Scientist: The target is an OmpA family protein from Betaproteobacteria.

Target sequence: MTPGDEIRGVASASPSPSNDLADKVKGLNLEVVIAVGHTDSVGSDAYNEKLSVKRSEAVKAYLADKGIDASKIYTEGKGEKQPVADNKSADGRAQNRRVEIEVVGTRAK

Starting minibinder: EEFREIIIEIIIKILLKLAEKSDDDDDLSDTTATLSDPDDNGNYEVVFRRKGGKSVYARFRGGDPAEAEAALLAAAEELEEEED

Predicted complex (target, then binder):
Amino acid sequence: MTPGDEIRGVASASPSPSNDLADKVKGLNLEVVIAVGHTDSVGSDAYNEKLSVKRSEAVKAYLADKGIDASKIYTEGKGEKQPVADNKSADGRAQNRRVEIEVVGTRAK
Amino acid sequence: EEFREIIIEIIIKILLKLAEKSDDDDDLSDTTATLSDPDDNGNYEVVFRRKGGKSVYARFRGGDPAEAEAALLAAAEELEEEED
């Protein structure tokens, strides 16, 4: 088994036309997009909560600009409360500084 | 900033595609994508996680949208194969 064949796989690149996203949403019964922002443990809880909200709101602003109905985009900031990696290492802190995105939808046709 | 926006758009398209293909089981509609800040070397990581299932990772350097798109699409393809 060669790890390069499965991990570094060469996939067909596709252009990402901006209007295509709105058209794809019409073909799906899109219920909600959820963006949840997170931070590392550096700084106060209040500061990190505001920062985490700003992360998720940036995602919402971009998606709304691309034509997704803003009323279906929900944002939340969890601050530093839900780490996924060690806050004592630089790599762990980078992993904790993240945004989680979920799309919920069903086929309309 | 432009790089992050391109990555987010690719992630959303993948999530929508995965939701579209999940036509006979609700468990597959709950795929989550996580985009982390780059590490000290400028490497990004995106994790696709299916509820109750496996996580698949895409790693790429910042500033190369074509490399990032290839890595993300490969991860999505791997996630689809685990479904079978």
């Amino acid at each position: 088994m060669t790890p390069g064949d499965e991990i570094r796989g060469v996939a067909s690149a596709s252009p990402s036309p901006s209007n295509d996203l709105a058209d794809k949403v019409k073909g799906l019964n899109l219920e909600v997009v959820i963006a949840v922002g997170h931070t590392d443990s550096v700084g106060s809880d209040a500061y990190n909560e505001k920062l985490s909200v700003k992360r998720s709101e940036a995602v919402k602003a971009y998606l709304a600009d691309k034509g997704i109905d803003a009323s279906k985009i929900y944002t939340e900031g969890k601050g530093e409360k839900q780490p996924v990696a060690d806050n004592k290492s630089a790599d762990g802190r980078a992993q904790n500084r993240r945004v989680e995105i979920e799309v919920v939808g069903t086929r309309a046709k | 900033e432009e790089f992050r926006e391109i990555i987010i758009e690719i992630i959303i398209k993948i999530l929508l595609k995965l939701a579209e293909k999940s036509d006979d089981d609700d468990d597959l509609s709950d795929t989550t994508a996580t985009l982390s800040d780059p590490d000290d070397n400028g490497n990004y990581e995106v994790v696709f996680r299916r509820k109750g299932g496996k996580s698949v990772y895409a790693r790429f350097r910042g500033g190369d949208p074509a490399e990032a798109e290839a890595a993300l699409l490969a991860a999505a393809e791997e996630l689809e194969e685990e479904e079978d």

Colleague: The structures and binding effects here are all computed predictions; none has been measured.

Scientist: What does T to V at position 31 of the binder do?

Colleague: Predicted affinity is essentially unchanged. This strand residue only grazes the target's I101 and E102 either way, so its hydroxyl seems to matter little. The starting design stays.

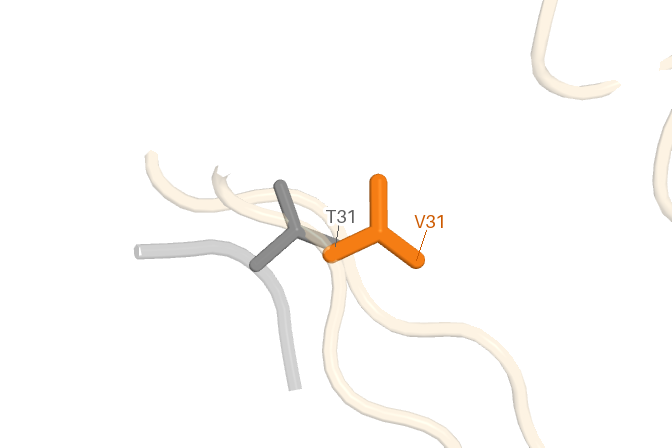
T to V at position 31, with no target residue close enough to draw; close-ups show old side chains in gray, new ones in orange and target residues in blue. Dashes in these pictures mark polar contacts in a single prediction; the discussion ignores those that don't recur across predictions.

Scientist: And L to K at position 15, with E to D at 78?

Colleague: The predicted effect is negative. L15, on the binder's first helix, packs against the target's I101 and V103. Lysine keeps the V103 contact but trades packing on I101 for a hydrogen bond to its backbone. A charge probably suits this nonpolar patch poorly, though the substitution at 78, away from the interface, isn't tested separately.

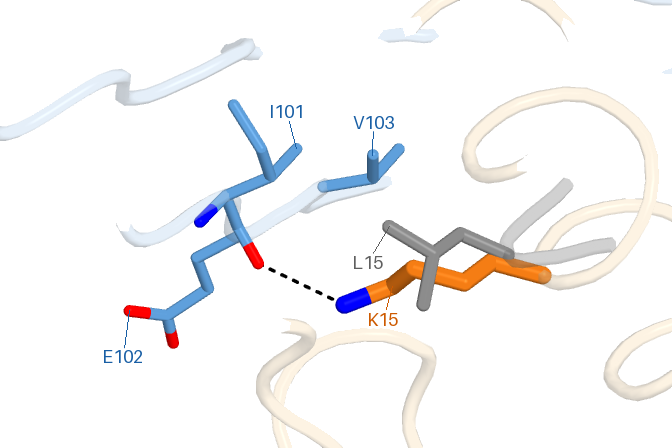
L to K at position 15, with target I101, E102 and V103.

Scientist: What about T to K at position 32 and L to P at 35?

Colleague: That design is predicted to bind more weakly. Position 32 hardly reaches the target, while P35 keeps the backbone hydrogen bond to target V99 and adds packing on I101. The contacts don't explain the loss, although proline generally fits strands badly.

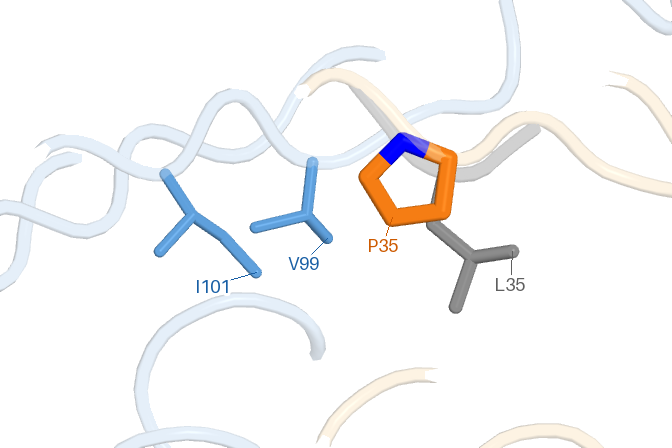
L to P at position 35, with target V99 and I101.

Scientist: Suppose the step is E to D at position 20, L to F at 35 and E to D at 69.

Colleague: The predicted effect is neutral, so these are not kept. F35 preserves the backbone bond to target V99 and packs against it too. The shorter residue at 20 slips off target L28, and position 69 makes no lasting contact.

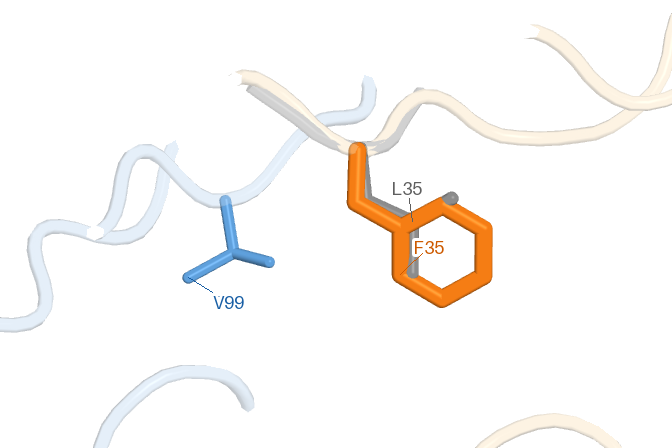
L to F at position 35, with target V99.

Scientist: How about L to M at position 15, E to D at 20 and D to N at 37?

Colleague: There is a large predicted loss. The binder's loop residue D37 forms salt bridges with target R55 and R97; neutral asparagine loses both, keeping only the backbone bond to R97. Neighboring S36 also lets go of target Q95. Since M15 still packs on the target's strand and the substitution at 20 appeared in a neutral step, the missing charge is the likeliest cause.

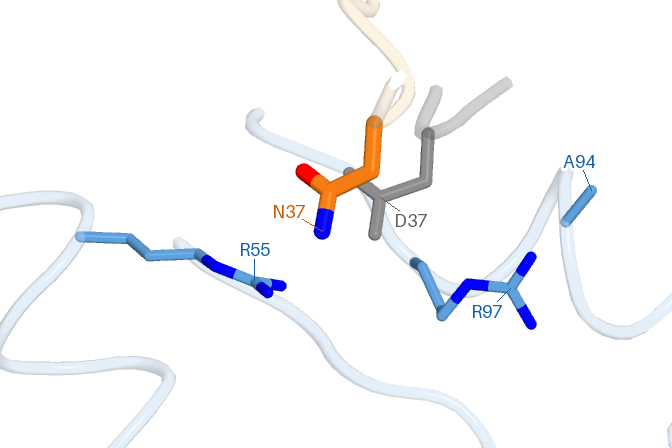
D to N at position 37, with target R55, A94 and R97.

Scientist: What follows from E to Q at position 20, T to Y at 31 and A to K at 70?

Colleague: Predicted binding holds steady. Glutamine rests on target L28 as glutamate did, tyrosine at 31 only brushes the target, and position 70 has no stable contact.

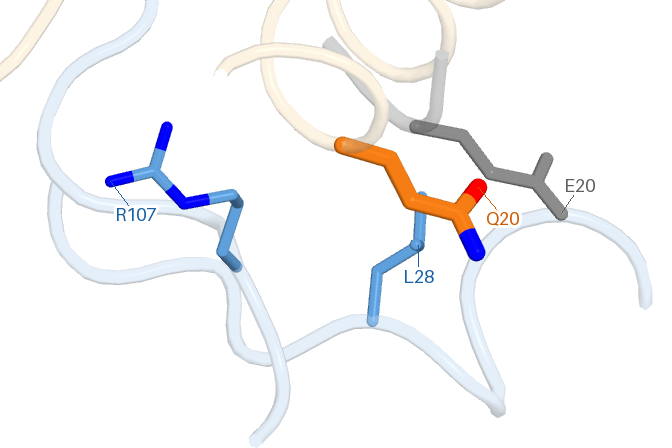
E to Q at position 20, with target L28 and R107.

Scientist: And D to S at position 30 alone?

Colleague: No real change is predicted. Neither residue engages the target consistently from this strand position. The starting sequence remains the best design so far.

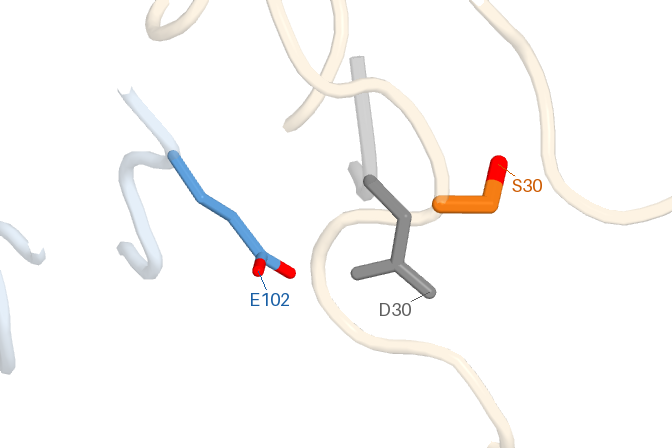
D to S at position 30, with target E102.

Scientist: What happens with I to V at position 8 and E to K at 9?

Colleague: Predicted affinity decreases sharply. Both lie on the first helix. The smaller valine loses close packing on target V59, and lysine still leans on target Y62 but lacks glutamate's hydrogen bond to it. Reversing the charge near target K66 may also hurt; this step can't separate the causes.

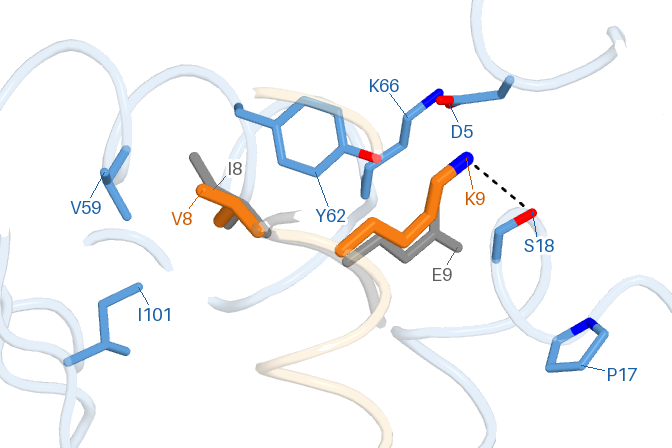
E to K at position 9 and I to V at 8, with target residues including V59, Y62 and K66.

Scientist: Take A to I at position 19, D to K at 27 and D to S at 30.

Colleague: Together they give a predicted gain and become the best design so far. Alanine at 19 made no steady contact, whereas isoleucine reaches from the helix to target L28, V103, G105 and T106, plausibly filling a nonpolar gap. S30 now hydrogen-bonds to target E102, and K27 skims G105 and T106. The binder's D25 also gains a salt bridge with target R107. The substitution at 30 did little alone, but no single one can claim the credit.

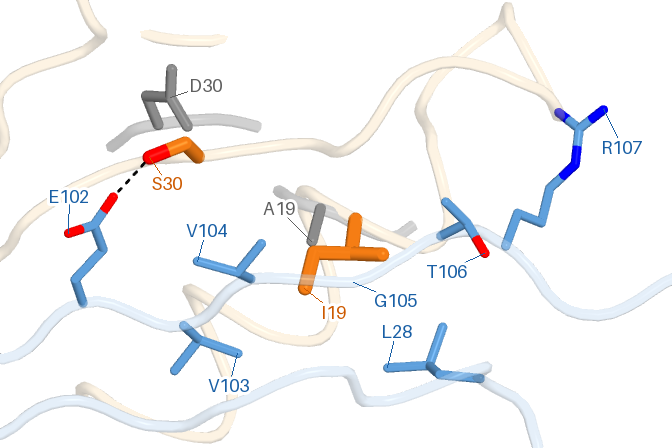
A to I at position 19 and D to S at 30, with target residues including L28, E102, V103 and T106.

Scientist: From there, what does D to F at position 25 do?

Colleague: Predicted affinity stays level, and the aspartate stays. Phenylalanine in this loop gives up the salt bridge with target R107 and the packing on K109, merely grazing T106. Binder E20 picks up a backbone hydrogen bond to R107. That salt bridge appears dispensable.

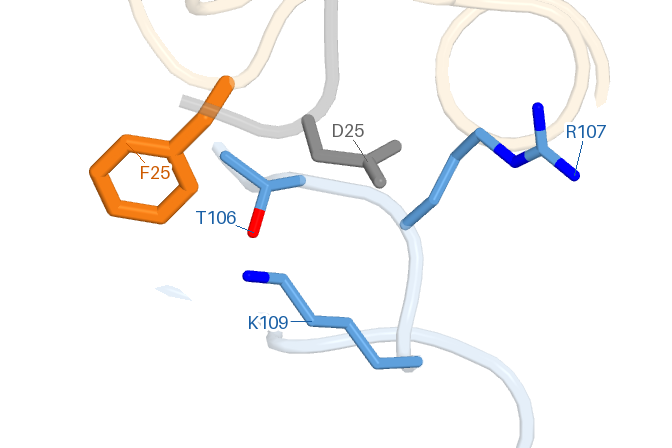
D to F at position 25, with target T106, R107 and K109.

Scientist: And E to K at position 5, S to H at 22 and L to S at 35?

Colleague: The predicted effect is negative. Histidine at 22 loses serine's backbone hydrogen bond to target R107, and binder I8 comes off target V59. K5 still packs on target Y62, and S35 still pairs with V99, though serine favors strands less than leucine or phenylalanine. Any of these substitutions could contribute.

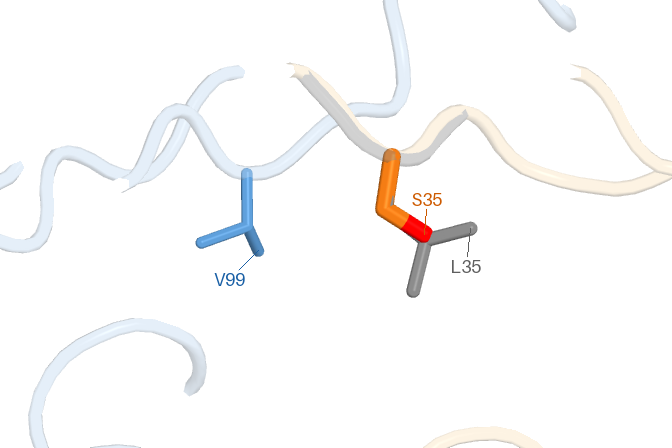
L to S at position 35, with target V99.

Scientist: What about I to V at position 8 with K to F at 13?

Colleague: The prediction is about even, so neither is kept. On the helix, F13 exchanges lysine's salt bridge with target D20 and packing on L21 for packing on K24. Valine again loosens the contact with target V59. Its tolerance here points toward lysine at 9 as the cause of the earlier large predicted loss, although the surrounding sequence differs.

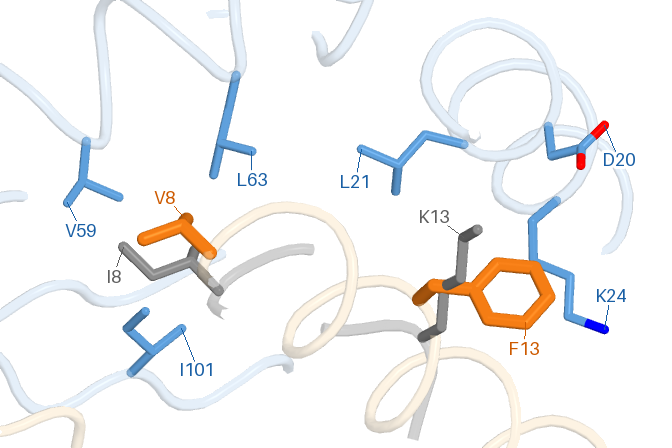
K to F at position 13 and I to V at 8, with target residues including D20, L21, K24 and V59.

Scientist: How does D to P at position 25 fare?

Colleague: The design is predicted to bind more tightly, and proline is carried forward. It gives up the salt bridge but packs against both R107 and K109 of the target. Phenylalanine also removed the charge, without benefit, so proline's fit or its stiffening of the loop is the more plausible explanation.

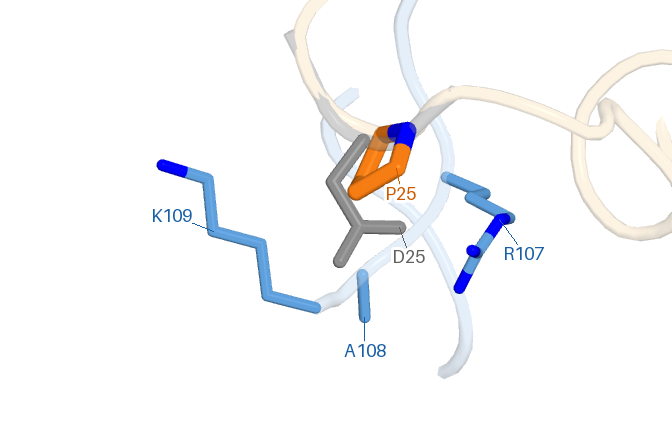
D to P at position 25, with the old binder laid onto the new pose beside target R107, A108 and K109.

Scientist: And I to M at position 12 with T to V at 31?

Colleague: Predicted affinity increases, making this the best design so far. Isoleucine at 12 packed on target L21, L63 and I101. Methionine keeps L21 and L63 and reaches V33 and V103 instead, while binder L15 picks up I101. V31 retains threonine's backbone bond to target V103. That substitution was neutral in the starting design, so the longer, flexible methionine probably contributes more by fitting between the target's helices and sheet.

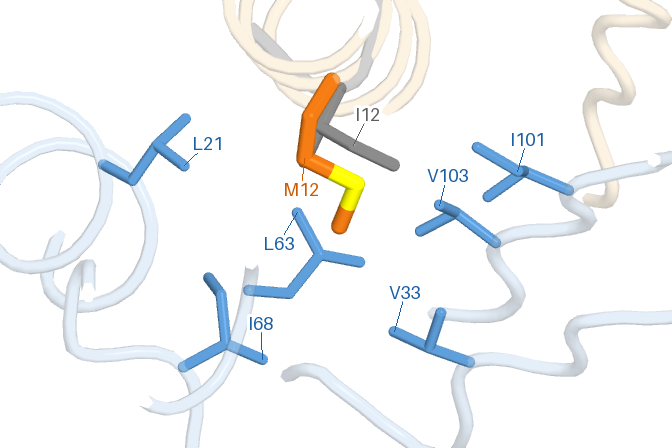
I to M at position 12, with target residues including L21, V33, L63 and V103.

Scientist: What comes of E to D at both positions 9 and 20?

Colleague: There is no appreciable predicted change. D9 still packs on target Y62 but loses the hydrogen bond to it, along with contacts to L21 and K66. Position 20 stays peripheral. That bond therefore seems optional, and the charge at 9 may matter more.

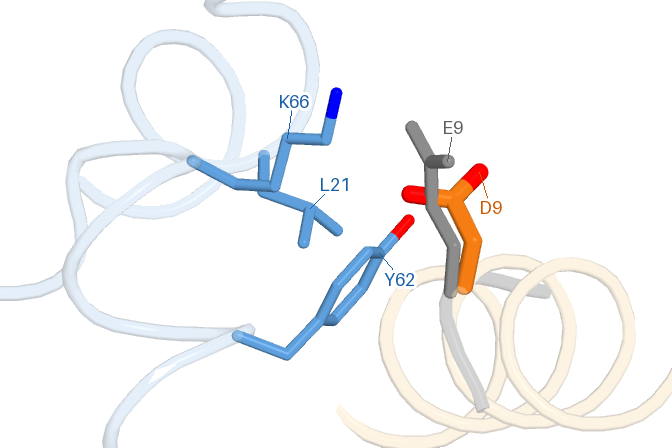
E to D at position 9, with target L21, Y62 and K66.

Scientist: And E to V at position 5 with K to T at 27?

Colleague: Predicted binding is much the same. Valine packs on target Y62 as glutamate did, and threonine, like lysine, only skims G105 and T106. Neither position appears to need its charge.

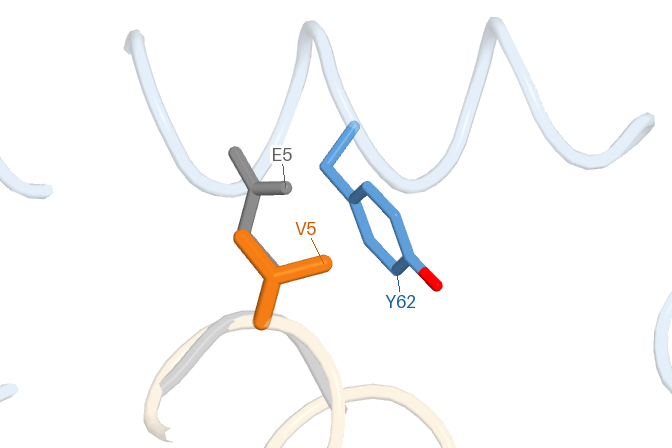
E to V at position 5, with target Y62.

Scientist: What about E to K at position 20 and S to Q at 29?

Colleague: The predicted effect is neutral, and they are left out. K20 adds hydrogen bonds to the backbone of target K24 and K26 and packs on G27 and L28, while binder K13 loses packing on target D20. Q29 keeps the backbone bond to target G105. New contacts need not bring a predicted gain.

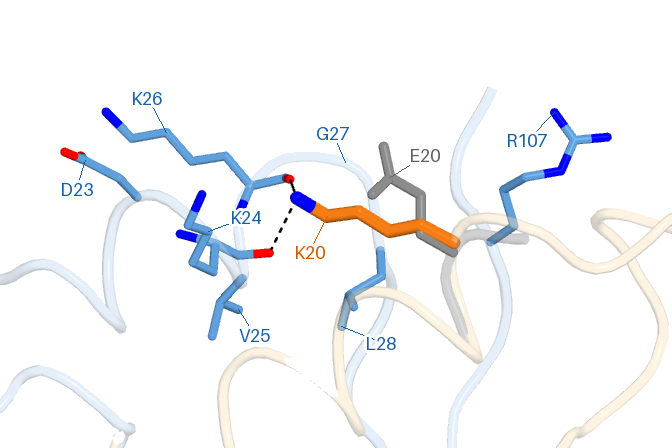
E to K at position 20, with target residues including K24, K26, G27 and L28.

Scientist: Which design is best overall?

Colleague: The one carrying M12, I19, P25, K27, S30 and V31. It has a confidently modelled interface and is predicted to bind far more tightly than the start.

Final sequence: EEFREIIIEIIMKILLKLIEKSDDPDKLSSVTATLSDPDDNGNYEVVFRRKGGKSVYARFRGGDPAEAEAALLAAAEELEEEED

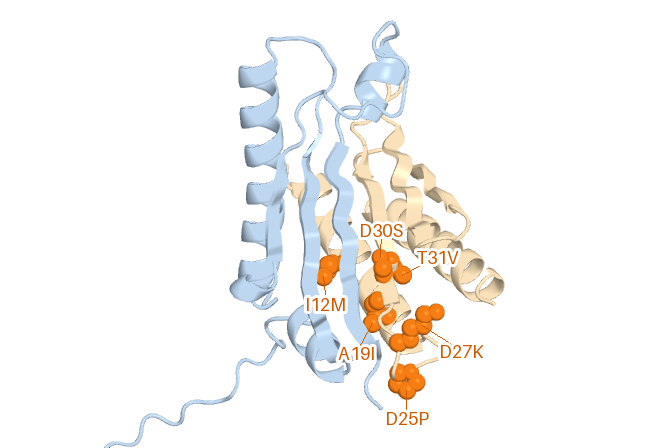
The final complex, with the target pale blue, the binder pale orange and side chains that differ from the start as orange spheres.

Scientist: So what does this target want from a binder?

Colleague: The predictions favor a strand that pairs through binder positions 29, 31, 33 and 35 with target G105, V103, I101 and V99. Alongside it, they favor nonpolar helix residues, M12, L15, L16 and I19, covering the patch around target L21, L28 and V103. Aspartate at 37 suits the target's R55 and R97, an acidic residue at 9 suits the area by Y62 and K66, and proline at 25 fits against R107 and K109. Binder positions 20 and 31 tolerate varied side chains. The substitutions to avoid, with the caveat that each came alongside others, are chiefly asparagine at 37, lysine at 9 or 15, and proline or serine at 35.